Mutational analysis of a nanobody designed against a clostridial PqqD family protein

Target, a PqqD family protein from Clostridia (possibly a single domain of it): MKIKDGFYMTEIGSDYVIIAGTPEAKKLFGGMLRLNETGAFLWKKLIDGATEEKLAAALAAEYGVSSEVSAKDTADFLGTIRSAGFVEE

Starting binder, a 125-residue nanobody (VHH): DVQLVESGGGLVQPGGSLRLSCAASGRTSSSAVMGWFRQAPGKEREFVVAIGKHFTKSDAVSLEGRFTISRDNAKNTVYLQINSLRPEDTAVYYCASAESIGLYSMGRPEYWDYWGQGTLVTVSS

The two are predicted to dock like this:
Amino acid sequence: MKIKDGFYMTEIGSDYVIIAGTPEAKKLFGGMLRLNETGAFLWKKLIDGATEEKLAAALAAEYGVSSEVSAKDTADFLGTIRSAGFVEE
Amino acid sequence: DVQLVESGGGLVQPGGSLRLSCAASGRTSSSAVMGWFRQAPGKEREFVVAIGKHFTKSDAVSLEGRFTISRDNAKNTVYLQINSLRPEDTAVYYCASAESIGLYSMGRPEYWDYWGQGTLVTVSS
């Protein structure tokens, strides 16, 4: 699983903003997506490509939450961004 | 079932601010996505902004930073702060919720599970 080309993350102050940086990406996504710290953490891992299991493990390790909590958070996040067309399988 | 009740609408002058509230009751989940739509007279209901556990999503039209969504999970309440109000912001504002919804689907009303009755915001000209 990997973020499609043409989507970039930038820091503006303490916020993380996802920008469509190509005409193709802008057709897939209009508007602004802001991520909190945990959302940005997951996004950065997906830039390089990751499995859902690896993402959940990374989230649990980084933030010290249970494997059940991290698995649900990861699944919910992926469900949200996957159907928006941000993600290549 | 989930029930959503909006409040905070009213008449304001251009340049003013309003804070809309949406109180949720019934079966709600901390991972539910909450959002705001608006409908001006004679127009289709349009997406404004949404909030999930890890993100907020706003429509390109509202990107001027005038619309801010926040959530108070302890009160099961979502807020929409509207600053620098303009006459074109006059609309009925609707709260919506979805247990599961993708970012691309958020702009389409048919993908939202529950709706409030709306609160009217009127900006004088």

The target site comprised a strand (M32 to L35), its flanking loops and a helical surface that included T38, G39 and much of K72 to A84. Residues were numbered sequentially along each chain, without an antibody scheme. All structures and effects came from comparing computer predictions of the interface, and none was measured.

In the starting design, binder CDR2 ran along the target strand, with backbone hydrogen bonds from H54, T56 and S58 to target N36, R34 and M32, respectively. Binder K53 formed a salt bridge with target D73, while CDR3 residues L103 and Y104 lay around target A84. Each variant was built on, and compared with, the best design so far (the incumbent). Mutated positions below belong to the binder, and their contact partners to the target.

Variant 1 was H54→F/K57→L. H54 had hydrogen-bonded to T38 and packed against G39 and F77, while K57 had touched F29 and bonded to the G30 backbone. Predicted affinity was higher, and the variant became the incumbent. F54 kept the backbone bond to N36 and lay against N36, T38, G39, D73 and F77, and L57 contacted F29 and L33. Added nonpolar burial probably outweighed the lost polar bonds, although the mutations were not tested separately.

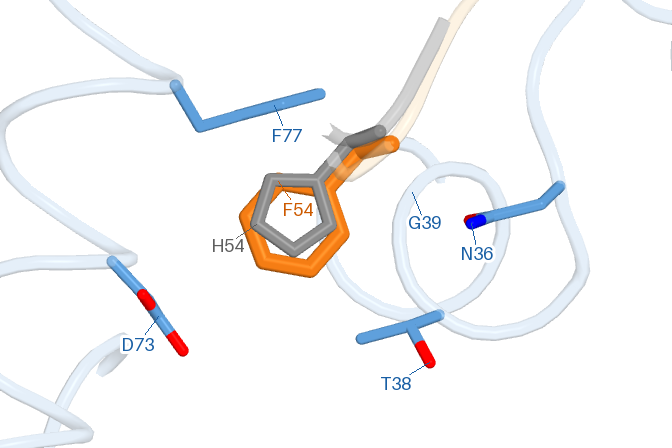
H54→F beside target N36, T38, G39, D73 and F77, with the old side chain gray, the new one orange and target residues blue. Here and below, any dashes link polar atoms that lie close in one sampled model; a bond that most other predictions lack is treated as absent in the text.

Variant 2 combined S31→G/F55→A/I101→A/L103→E. S31 had grazed K72 and D76, and I101 had grazed T80. F55 had rested on L33 and T80, and L103 on L33, T80, I81, A84 and F86. The variant scored below the incumbent, and the model could not place it reliably. Trimming hydrophobic side chains while introducing a carboxylate into a nonpolar patch was a plausible cause.

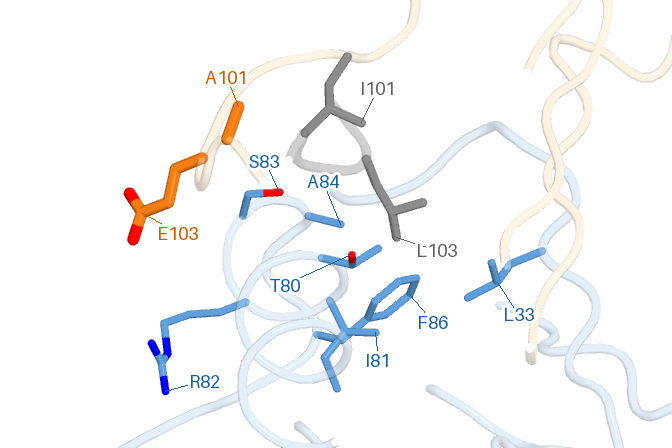
L103→E and I101→A, laid onto the earlier design's pose, near target L33, T80, I81, A84 and F86.

In variant 3, F55→S/L103→Y replaced two residues that shared the L33 and T80 surface. The pair was predicted to be strongly deleterious, and no dependable binding mode emerged. Serine would have covered little of that surface, and tyrosine may have been too bulky for the leucine's place.

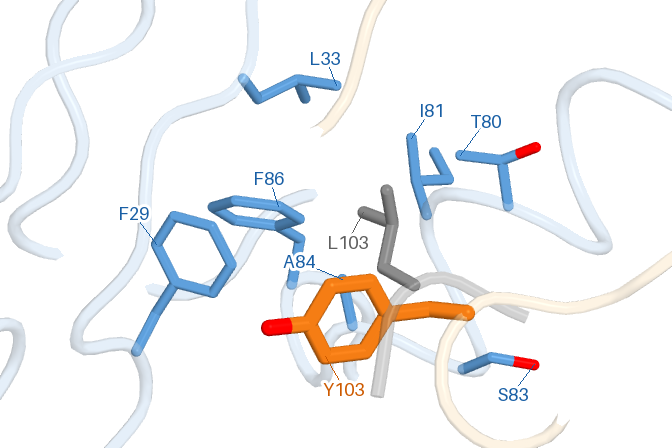
L103→Y among target F29, L33, T80, I81, A84 and F86.

Variant 4 carried K53→E/F54→L/G102→E/L103→F. These affected the D73 salt bridge, the ring on F77, a glycine skirting G79, T80 and S83, and the leucine beside I81. By the model, it was far less likely to bind, and its position was unresolved. Repulsion between E53 and D73 was one reasonable explanation among several.

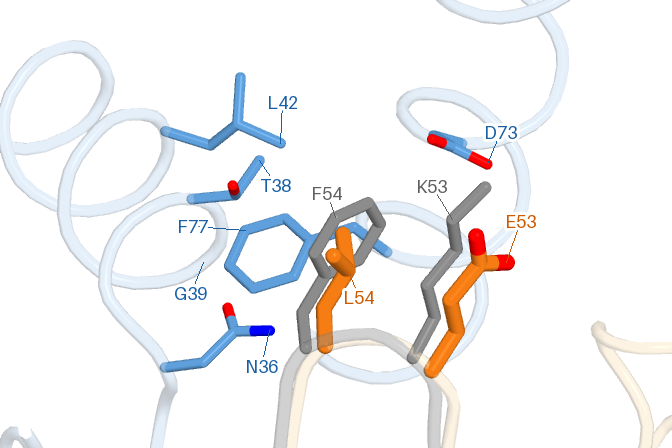
F54→L and K53→E near target N36, T38, L42, D73 and F77.

Variant 5, F54→H/Y104→G, restored the original histidine against F77 and removed a tyrosine that, in the incumbent, packed on A84 and bonded to the L28 and A84 backbones. The combination was predicted to be neutral, and the incumbent stayed. H54 regained its bond to T38, while G104 only brushed A84. Unless the effects cancelled, the tyrosine contributed little and histidine was an adequate substitute in this pose.

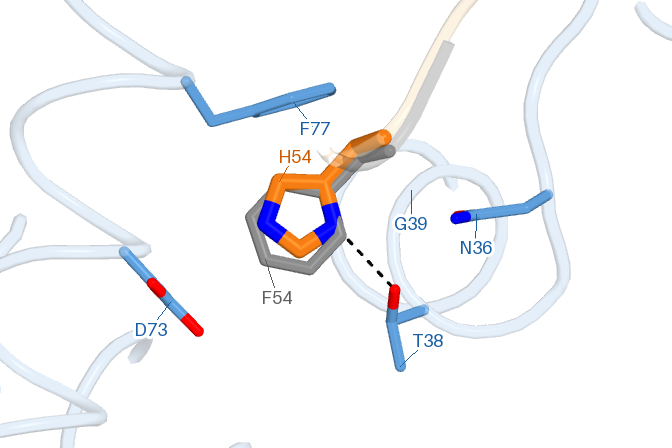
F54→H beside target N36, T38, G39, D73 and F77.

Variant 6 introduced F54→I/F55→Y at the adjacent rings that covered F77 and the L33 and T80 surface, respectively. It scored far below the incumbent and lacked a well-defined pose. A β-branched residue may have fitted poorly near T38 and G39, or the added hydroxyl may have been buried without a partner.

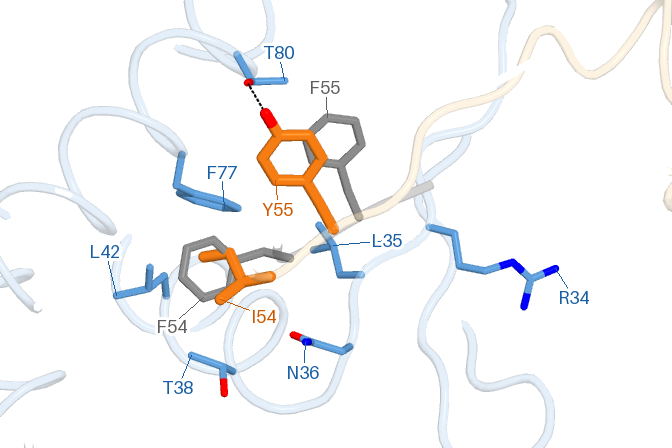
F54→I and F55→Y near target R34, L35, N36, T38, F77 and T80.

Variant 7 was S31→Q/T56→Y. S31 had lain at the margin near K72 and D76, and T56 had paired with the R34 backbone. These mutations were expected to hurt, and the predicted complex was uncertain. Tyrosine can make the same backbone bond as threonine, so the earlier contacts offered no clear explanation.

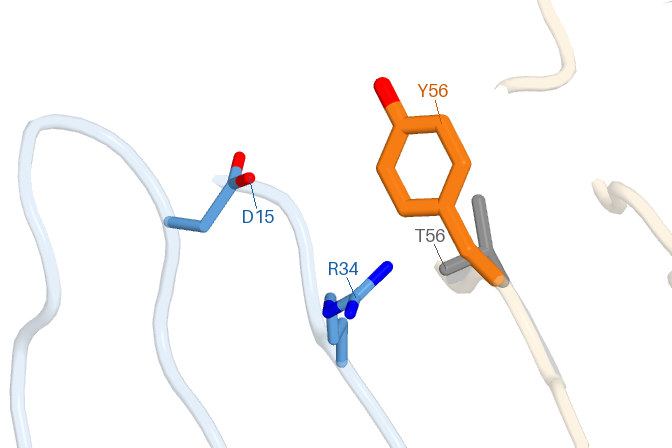
T56→Y near target D15 and R34.

In variant 8, K53→I/T56→G altered the lysine that engaged D73 and N36 and the threonine opposite R34. Predicted affinity was much lower, with no trustworthy placement. Isoleucine could not form the salt bridge, and a flexible glycine may have loosened the strand pairing.

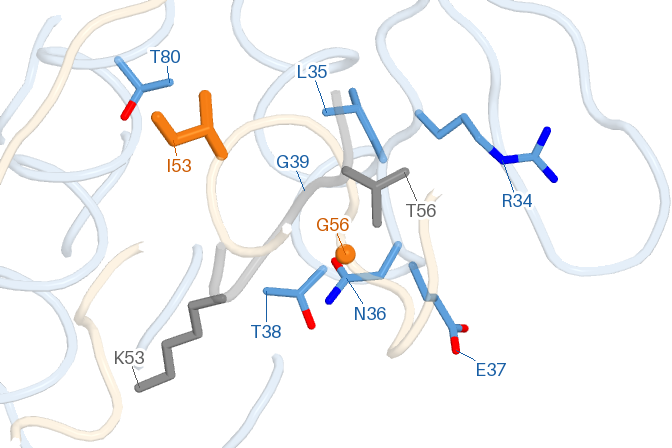
K53→I and T56→G, laid onto the earlier design's pose, near target R34, L35, N36, E37 and T38.

Variant 9 combined F54→H/Y104→I/R108→P/Y111→D. F54 had contacted F77 and its neighbors, and Y104 had contacted L28 and A84, whereas R108 and Y111 had no stable partners. The model rated it less likely to bind and did not settle on a pose. Since variant 5 had tolerated H54 and loss of the tyrosine, distortion of CDR3, perhaps by proline, was a possible cause.

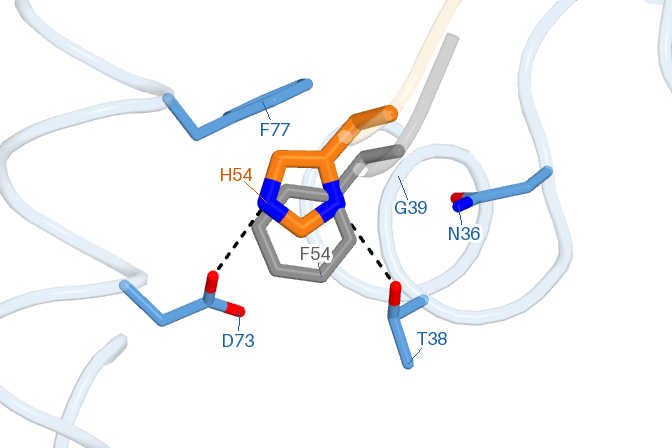
F54→H with target N36, T38, G39, D73 and F77.

Variant 10, Y104→V/G107→R, changed the tyrosine bonded to L28 and A84 and a glycine with no persistent contact. The pair was predicted to be beneficial, and this variant became the incumbent. V104 still packed against A84 without the hydrogen bonds, and R107 lightly touched G30 and G31. These modest contacts did not clearly account for the gain.

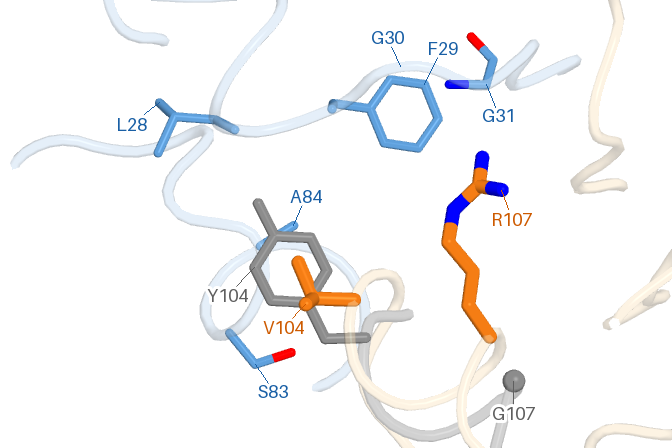
Y104→V and G107→R near target L28, G30, G31, S83 and A84.

Variant 11 carried K53→H/T56→Y/S58→I/L103→F. The original residues had supplied the D73 salt bridge, backbone pairing with R34 and M32, and packing around I81 and F86. It scored well below the incumbent, and no credible complex was obtained. A weakened charge pair and crowding by larger side chains could both have contributed.

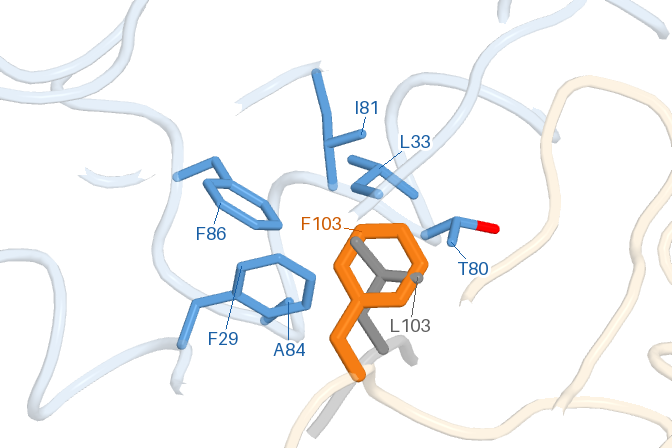
L103→F among target F29, L33, T80, I81, A84 and F86.

Variant 12 was F55→L/V104→G/S105→D/Y111→D. F55 had lain on L33 and T80, and V104 on A84, while S105 and Y111 had made no lasting contact. Predicted affinity was much higher, making this the new incumbent. The pose shifted, and L55 reached F77 as well as L33 and T80. G104 and D105 grazed S83, and D111 remained without a partner.

Elsewhere, binder F54 gained target L42, and binder A32 and S100 engaged D76 through packing and a hydrogen bond, respectively. Binder L103 gave up L33 and its backbone bond to T80, and binder A60 left M32. The smaller leucine at 55 may have let the binder settle closer to the helices, but no mutation could be credited alone.

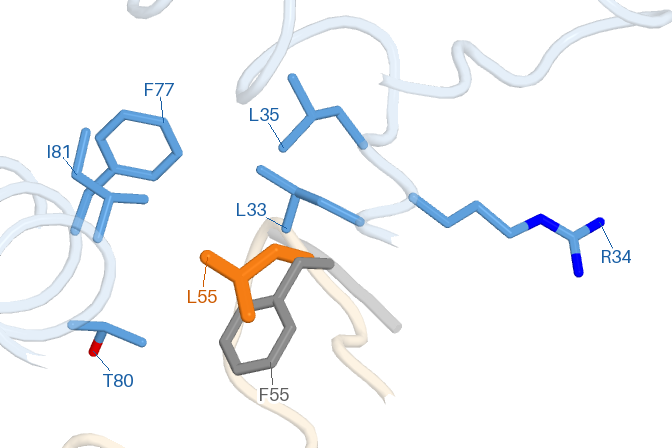
F55→L beside target L33, L35, F77, T80 and I81.

Variant 13 introduced F54→P/G104→D, replacing the ring that now reached L42 and F77 and the glycine near S83. This was expected to hurt severely, and the binder's placement became unreliable. Proline lacks both the aromatic surface and a backbone NH, so it probably disrupted the packing and the pairing at N36.

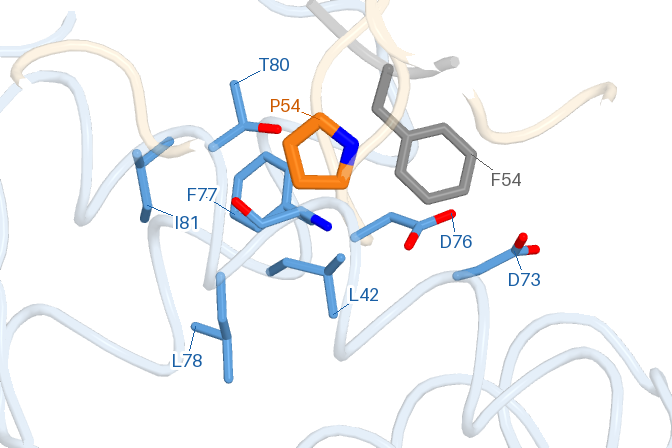
F54→P, laid onto the earlier design's pose, near target L42, D73, D76, F77 and T80.

Variant 14, F54→H/L55→F, returned the starting residues to two positions that both contacted F77. By the model, binding was much less likely. H54 bonded to T38 and D73 but missed L42, and F55 did not reach F77. Binder L103 recovered its earlier L33 and T80 contacts, and S31 bonded to D76. Meanwhile, binder A32 and S100 lost D76, and M106 lost a backbone bond to S83. This partial return to the old arrangement suggested that F54 and L55 together supported the shifted pose.

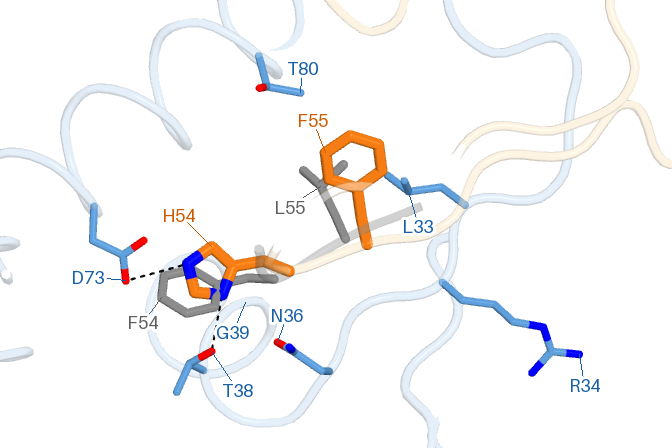
F54→H and L55→F near target L33, N36, T38, G39, D73 and T80.

In variant 15, F54→L/T56→W changed the ring spanning N36 to F77 and the threonine paired with R34. The mutations were predicted to be highly deleterious. Both backbone bonds survived, and W56 packed along R34, L35 and N36, but L54 no longer packed against N36, L42 or D73. The bonds from binder S100 to D76 and M106 to S83 also disappeared. Leucine may have underfilled the site, or tryptophan may have displaced the binder.

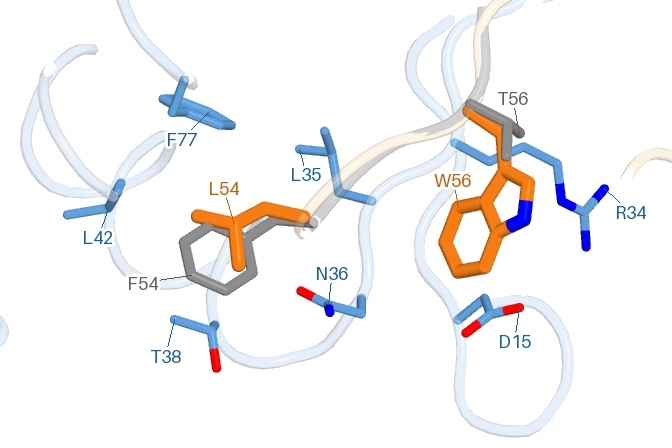
F54→L and T56→W near target R34, L35, N36, T38, L42 and F77.

Variant 16 combined S30→E/L57→M/L103→E/R107→G. S30 had lightly touched K72, L57 had packed on F29 and L33, L103 had rested on S83, and R107 had skimmed L28, S83 and A84. It scored far below the incumbent. M57 extended to A84 and F86, but E30, E103 and G107 held no stable contacts. Among smaller rearrangements, binder A32, K53 and F54 lost packing against D76, D73 and G39, respectively. Reduced CDR3 contact and added negative charge near an acidic helix may have outweighed the methionine's reach.

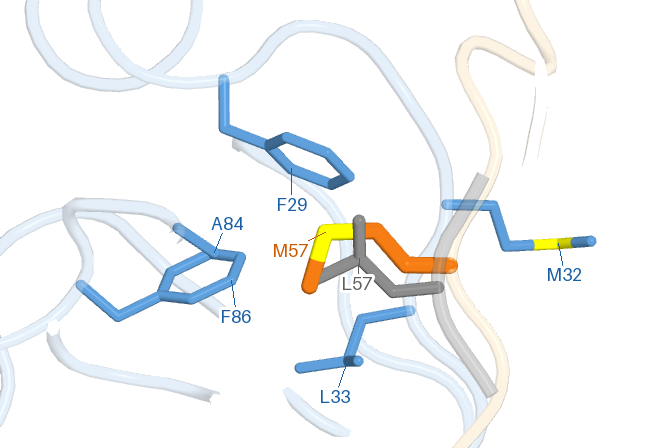
L57→M among target F29, M32, L33, A84 and F86.

The best design overall was variant 12, which carried H54→F/F55→L/K57→L/Y104→G/S105→D/G107→R/Y111→D relative to the start. Its interface was modelled with confidence, and its predicted affinity was much higher than that of the starting nanobody.

Final binder: DVQLVESGGGLVQPGGSLRLSCAASGRTSSSAVMGWFRQAPGKEREFVVAIGKFLTLSDAVSLEGRFTISRDNAKNTVYLQINSLRPEDTAVYYCASAESIGLGDMRRPEDWDYWGQGTLVTVSS

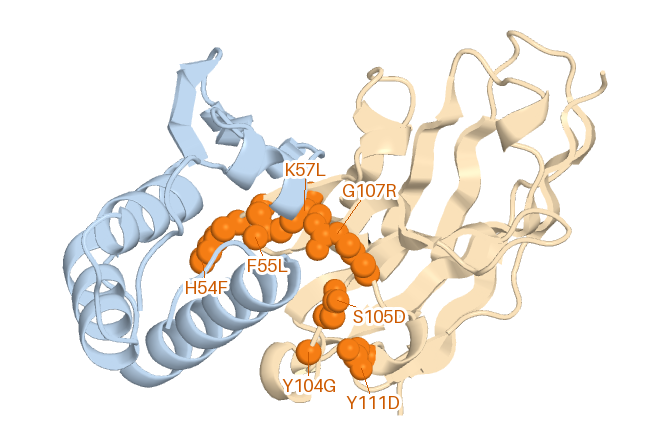
The whole final complex, with the target pale blue, the binder pale orange and side chains that differ from the start shown as orange spheres.

Overall, the predictions favored a CDR2 whose backbone paired with target M32, R34 and N36, with lysine at binder 53 opposite D73. They favored phenylalanine at 54 against L42 and F77, and leucines at 55 and 57 covering F29, L33, F77 and T80. Binder A32 and S100 supplied small partners for D76, while L103 and M106 provided aliphatic packing at S83 and A84. Position 104 needed no large side chain.

The predictions disfavored variants that replaced K53, put an aliphatic residue or proline at 54, shrank 55 to alanine or serine, placed glycine or an aromatic at 56, or made 103 acidic or aromatic. Because every variant carried several mutations, these preferences were inferred from combinations.